# Fitting a minibinder to phosphoglycolate phosphatase

This site on phosphoglycolate phosphatase poses a problem of mixed chemistry. Arginines and histidines lie beside a nonpolar patch of proline, alanine and leucine, so a binder must cover the patch without burying polar groups that have no partner. All structures and outcomes here are computed, with no experiment behind them.

Target sequence: MTAAVLFDLDGTFADTAPDLGRAVNAMRAARGLAPVPLAETRRVTSLGARGLLGVGFGITPEHGDYPAMREEFLRLYEDNLCCDTALFPGMAELVDRLEQRRVLWGIVTNKAERFAKPLLEQLGYARRAACIIGGDTTAHMKPHPAPLLAAAAAMRIEPHSCIYVGDDERDIRAGRAAGMRTVAVRFGYLNGSNPEDWQADQLVSTPLEIEKLI

Starting binder, 70 residues: SRELRIALKKVKETLKKLEDQDNYISAKYGVGEDTNVSDEDQAIYDKILDKLEYYVPLYYKLRAAIEAAQ

In silico complex, binder last:
């Protein structure tokens, strides 16, 4: 019996790519550079600043300018967290159905708390979530199971009674290590990877398919 | 039962050792997606994750079995 459904944020619960891409393109505009198309930044959105700055500027964390450019990127994103970010189609209805069935739901994301919590507030879901676990809430990030185990503990439920839903192989690995049922979504930021290879327990094309797994 | 508690104790000891190895990596590199972990240390971390995939679910399974036997 399913007691809770936990979601990754970027590429699963909410389509955050437009606002993250805007932050990169604001940096490019400040430097007199043409914008990168959303299609290019969208693919790497689940990689966070590393992916976005890689696509936007061709730099990696080893680059001498990376720390300053990362800080600039995060500041620009924080200033405009939720201009075009919205839940993926069908996710709002799924959440309503979970609540009607008295199934808890929450967010477990590698996104830092200082972005995740205000974003969920601006979307109107922060008080409805049973937990919000950010990338810096515990000592570890996905694919480590610690964030998922912290979510289960916060909700006072056993991990085997949880479903974890994500769009990245790291999500499926974290969920499996936590002893949760795992669901991969096809509609997220896959960056050319094939979710059939991740060995998730289920693979879904729409959020409402998840209700059938409860 | 006594066998379940002995098994749980051994799994907890293994998880503690894995946690100590995790903390070593975290102290050396910090936590985050932007860390520049060496290939050697990445391989160590991947082994830790593989072991967690086995031992963490086992811990909860044993704990549940002990609670059910009470």
């Amino acid at each position: 019996m399913t007691a809770a459904v936990l979601f990754d944020l970027d590429g699963t619960f909410a389509d955050t790519a437009p606002d993250l891409g805007r932050a990169v393109n604001a940096m490019r505009a400040a430097r007199g550079l043409a914008p990168v198309p959303l299609a290019e930044t969208r693919r790497v959105t689940s990689l966070g600043a590393r992916g976005l700055l890689g696509v936007g500027f061709g730099i990696t964390p080893e680059h001498g300018d990376y720390p300053a450019m990362r800080e600039e990127f995060l500041r620009l994103y924080e200033d405009n967290l939720c201009c075009d970010t919205a839940l993926f189609p069908g996710m709002a209805e799924l959440v309503d159905r979970l609540e009607q069935r008295r199934v808890l739901w929450g967010i477990v994301t590698n996104k830092a708390e200082r972005f995740a919590k205000p974003l969920l507030e601006q979307l109107g879901y922060a008080r409805r979530a049973a937990c919000i676990i950010g990338g810096d809430t515990t000592a570890h990030m996905k694919p480590h199971p610690a964030p998922l185990l912290a979510a289960a503990a916060a909700m006072r439920i056993e991990p085997h009674s949880c479903i974890y839903v994500g769009d990245d192989e790291r999500d499926i690995r974290a969920g499996r290590a936590a002893g949760m049922r795992t669901v991969a979504v096809r509609f997220g930021y896959l960056n050319g990877s094939n979710p059939e290879d991740w060995q998730a327990d289920q693979l879904v094309s729409t959020p409402l398919e998840i209700e059938k797994l409860i | 039962s006594r066998e379940l508690r002995i098994a749980l104790k051994k799994v907890k000891e293994t998880l503690k050792k894995l946690e100590d190895q995790d903390n070593y990596i975290s102290a050396k590199y910090g936590v985050g997606e932007d860390t520049n972990v060496s290939d050697e240390d990445q391989a160590i971390y991947d082994k830790i994750l593989d072991k967690l995939e086995y031992y963490v679910p086992l811990y909860y399974k044993l704990r549940a079995a002990i609670e059910a036997a009470q």

The binder's second helix lies along target P143, P145, L149 and A177 and offers carboxylates to R173 and R176. Its first helix meets target H140 and H144, while the connecting loop reaches target R50, Y66 and R70. Every mutation is in the binder.

## Round 1: I66E

I66, near the end of the second helix, has no lasting contact with the target. In silico, the I66E variant's affinity improves over the starting design. The glutamate also makes no stable contact, although binder N36 gains a hydrogen bond to target E62. The contacts do not readily explain the gain. I66E joins the parent sequence, the best design so far.

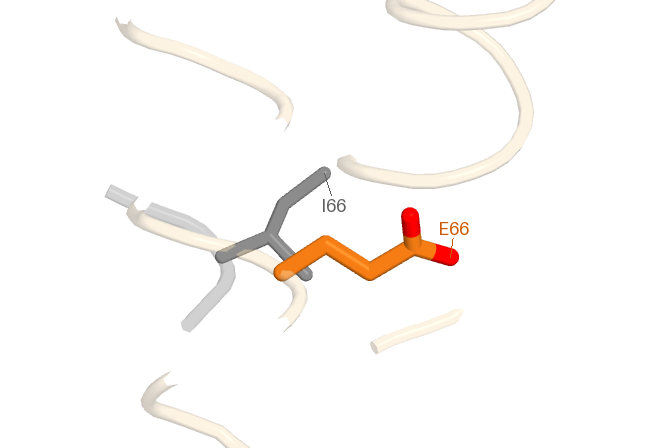
I66E, with the old side chain gray and the new one orange; target residues, blue in close-ups, are too distant to appear. Each close-up shows one of several predicted models, with close polar atoms joined by dashes; some don't hold up in repeat predictions, and the text doesn't count them.

## Round 2: E33F and L49I

Loop residue E33 hydrogen-bonds to target N110 and forms a salt bridge with R170, while L49, on the second helix, rests against target P143, H144 and R173. Together, the mutations are predicted to be neutral for binding, and neither is kept. I49 retains the leucine's partners, and F33 trades the glutamate's contacts for a backbone hydrogen bond to target R50. The salt bridge may be dispensable, though opposing effects could be cancelling.

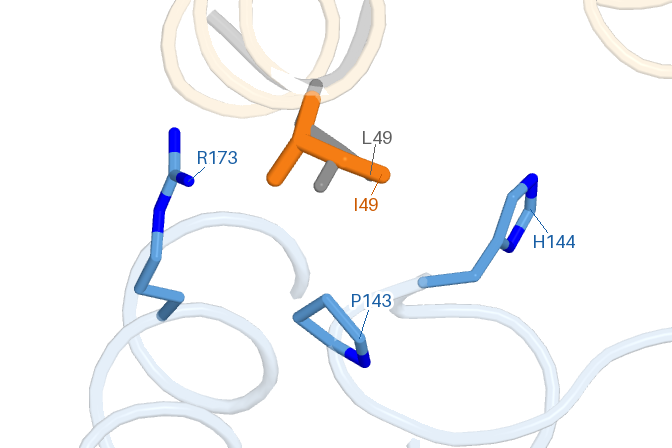
L49I beside target P143, H144 and R173.

## Round 3: Y60R

Y60, on the second helix, lies against target L149 and P159. Compared with the parent sequence, predicted binding is far worse. The complex cannot be modelled with confidence, so there are no new contacts to read. A flexible cation is probably a poor substitute for a ring on this nonpolar surface.

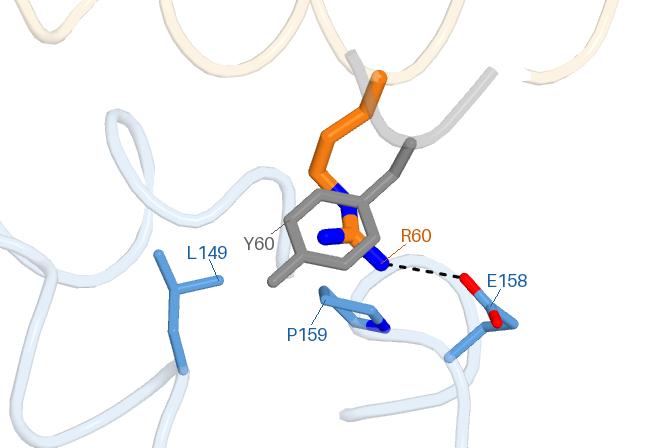
Y60R with target L149, E158 and P159.

## Round 4: E33N

This mutation shortens and neutralizes the side chain that engages target N110 and R170. Computed affinity rises above that of the parent sequence. N33 hydrogen-bonds to the backbone of target L47, leans on R50 and bonds to that arginine through its own backbone. Binder E19 also gains a hydrogen bond to target H140. A short amide may seat the loop better than the longer acid does, and E33N is carried forward.

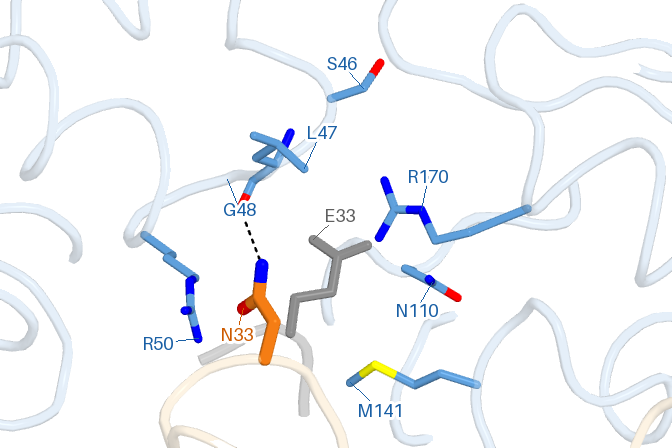
E33N among target residues including L47, R50, N110 and R170.

## Round 5: E19T and Y45F

E19, on the first helix, touches and hydrogen-bonds to target H140; Y45, on the second, only grazes target M141, P143 and H144. The pair is predicted to be strongly detrimental to binding. T19 scarcely reaches the histidine, F45 finds no stable partner, and binder D22 loses its hydrogen bond to target H144. This round alone cannot apportion the blame.

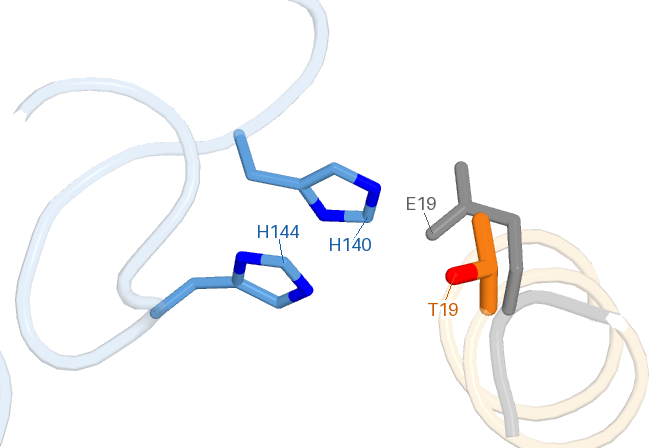
E19T near target H140 and H144.

## Round 6: D50S

Binder D50, on the second helix, forms a salt bridge with target R173. Against the parent sequence, modelled binding comes out far worse. Serine only brushes the arginine, and binder E53 loses its salt bridge to target R176 as well. The two acids plausibly work together to hold the helix against these arginines.

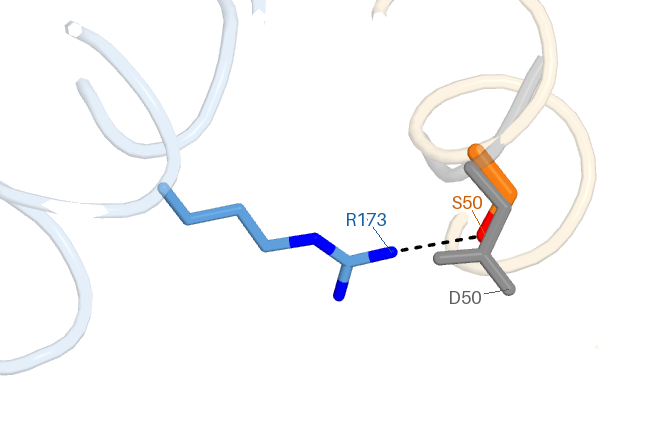
D50S opposite target R173.

## Round 7: E19T

E19, the partner of target H140, now changes alone. In silico, affinity falls far below that of the parent sequence. T19 has no persistent contact, and a new hydrogen bond from binder D22 to that histidine does not compensate. Threonine is probably too short, and it lacks the charge. This mutation could by itself account for round 5.

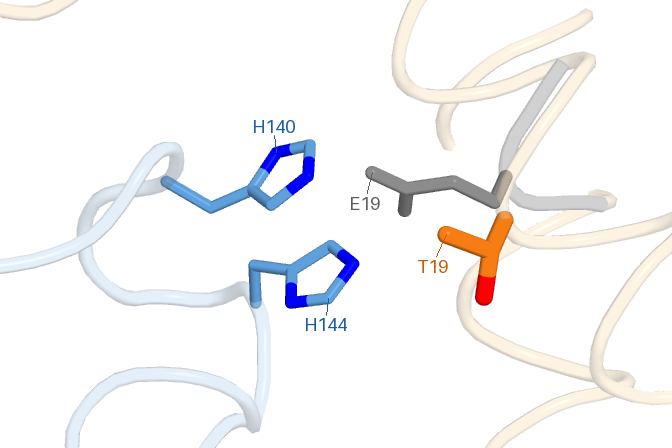
E19T with target H140 and H144.

## Round 8: Y45F and V56T

Y45 skims target M141, P143 and H144, while V56, farther along the helix, sits against target L149 and A177. This combination is predicted to weaken binding. F45 again has no settled contact, and T56 keeps both of the valine's neighbors. Placing a hydroxyl on nonpolar surface may carry a desolvation cost, but V56T is not tested alone.

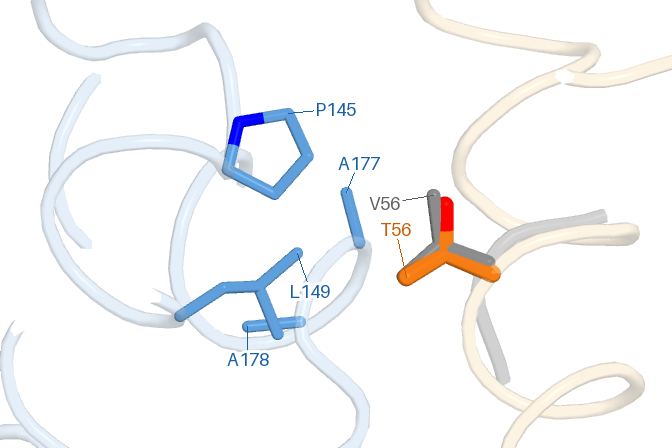
V56T with target P145, L149, A177 and A178.

## Round 9: T35V and Y45F

Loop residue T35 hydrogen-bonds through its backbone to target R50, and Y45 still makes only glancing contact. Set against the parent sequence, the double mutant is predicted to bind better. V35 keeps the backbone bond, and F45 now settles onto target P143 and H144. Binder L18 and D22 also close against H144, while D22 replaces E19 as the hydrogen-bond partner of target H140.

Tighter packing around target H144 is a plausible cause. Yet F45 makes no such contact in rounds 5 and 8, and neither mutation is isolated, so the credit belongs to the pair. Both are carried forward.

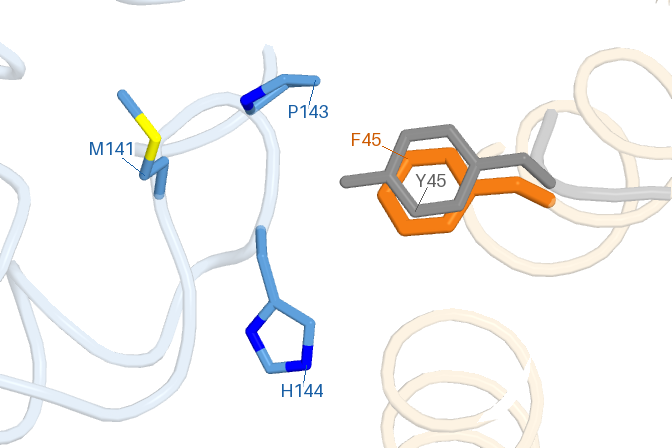
Y45F beside target M141, P143 and H144.

## Round 10: L49Y and Y60S

In the new parent sequence, L49 contacts target P143 and R173, and Y60 lies against target H160 and G179. The variant's computed affinity declines sharply. Y49 keeps the leucine's partners and adds target H144, which binder L18 and D22 no longer press against, and S60 holds no stable contact. Either added bulk at 49 or the missing ring at 60 could be responsible.

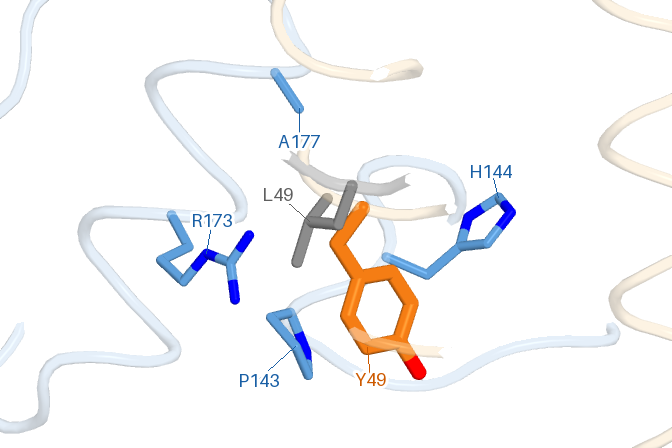
L49Y with target P143, H144, R173 and A177.

## Round 11: L49F

Here only L49, between target P143 and R173, changes. Phenylalanine is predicted to be highly detrimental to binding. The ring touches target P143 and H144 but gives up R173, and binder L18 and D22 lose their packing against H144. Since isoleucine appears tolerated in round 2, the likely trouble is that an aromatic ring crowds its neighbors.

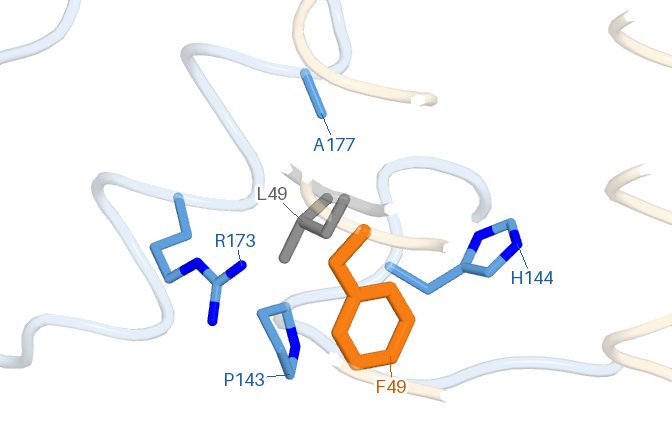
L49F with target P143, H144, R173 and A177.

## Round 12: E19Q

E19 now rests against target H140 without a hydrogen bond. Relative to the parent sequence, E19Q is far worse in predicted binding. Q19 keeps the contact and even adds a hydrogen bond, but binder F45 leaves target P143 and the packing around H144 loosens. Glutamine preserves the length, which suggests that the negative charge matters.

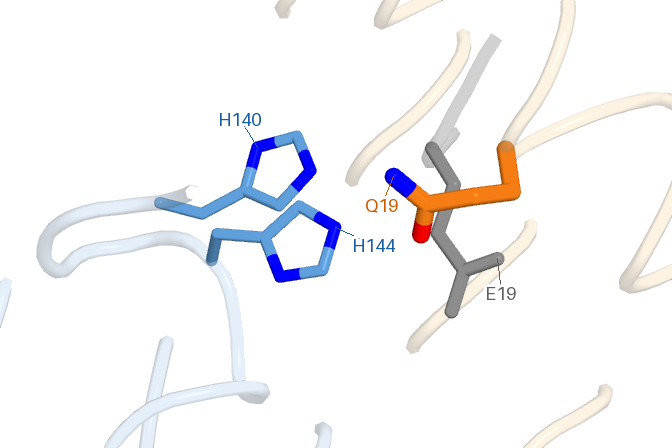
E19Q near target H140 and H144.

## Round 13: V35K

V35 holds target R50 through a backbone hydrogen bond. In silico, the V35K variant's affinity drops below that of the parent sequence. K35 merely grazes target P61, and both it and binder N33 lose their backbone bonds to R50. A positive charge near that arginine may push the loop away.

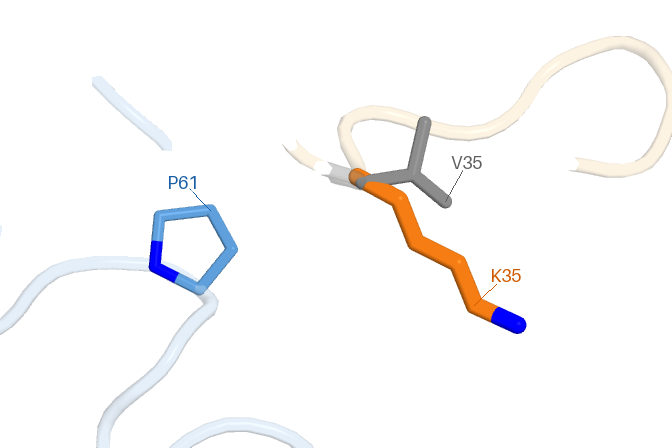
V35K near target P61.

## Round 14: E19T and D50S

E19 touches target H140, and binder D50 pairs with target R173. Replacing both is predicted to harm binding severely. T19 has no lasting contact and S50 hardly reaches the arginine. This agrees with rounds 6 and 7, and suggests that the packing gained since then cannot replace the two acids.

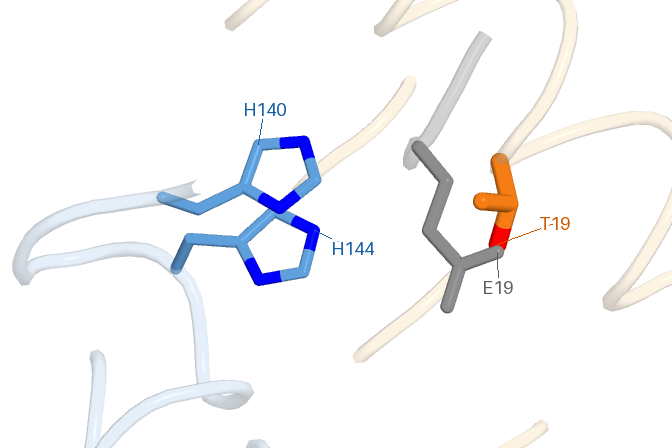
E19T alongside target H140 and H144.

## Round 15: Y60S

Y60 covers target H160 and G179. With serine there, modelled binding is far worse than for the parent sequence. S60 makes no stable contact, and this mutation could suffice to explain round 10. Given that arginine also fares badly, the position seems to need a broad ring more than simple reach.

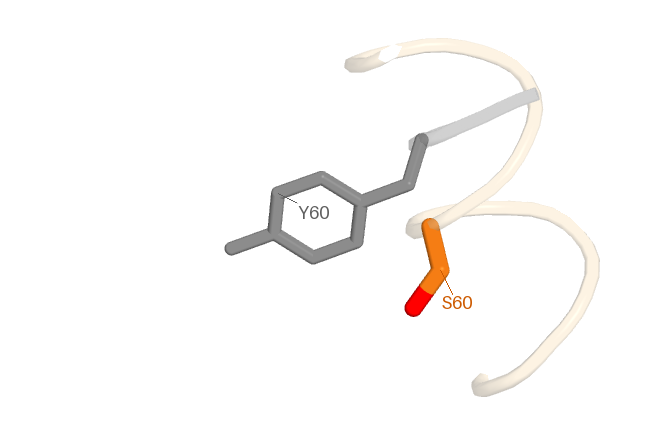
Y60S, with the old binder laid onto the new pose and no target residue close enough to draw.

## The final design: E33N, T35V, Y45F and I66E

The best design comes from round 9. Its predicted binding is far better than the starting design's, and its interface is modelled with confidence.

Final sequence: SRELRIALKKVKETLKKLEDQDNYISAKYGVGNDVNVSDEDQAIFDKILDKLEYYVPLYYKLRAAEEAAQ

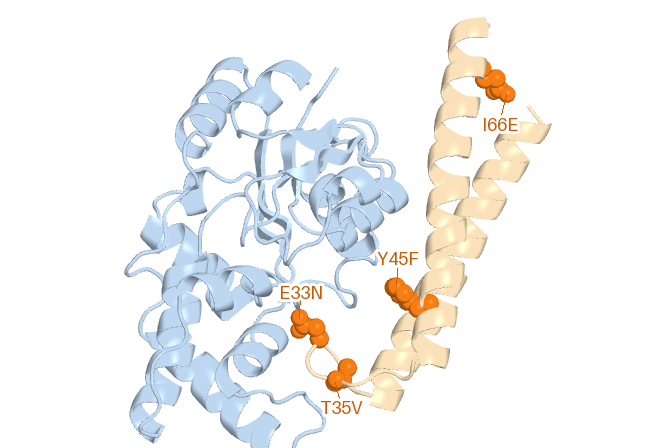
The whole final complex, with the target pale blue, the binder pale orange and side chains that differ from the start as orange spheres.

## What this target wants

The predictions favor acids facing the target's arginines: binder D46, D50 and E53 at target R173, E53 also at R176, and binder D34 at target R70. They likewise favor glutamate at binder position 19, beside target H140. Of these acids, only E19 and D50 are tested by mutation.

For packing, the models favor a medium aliphatic side chain at binder position 49, tyrosine at 60 and, less certainly, valine at 56. Binder L18, D22 and F45 gather around target H144, with F45 favored in company with V35. The loop does best with a short amide at 33 and its backbone bonded to target R50.

The changes to avoid in the binder, by these predictions, are neutralizing 19 or 50, putting a ring at 49, removing the ring at 60 and placing lysine at 35. As E19Q suggests, an extra hydrogen bond need not make up for lost charge and packing.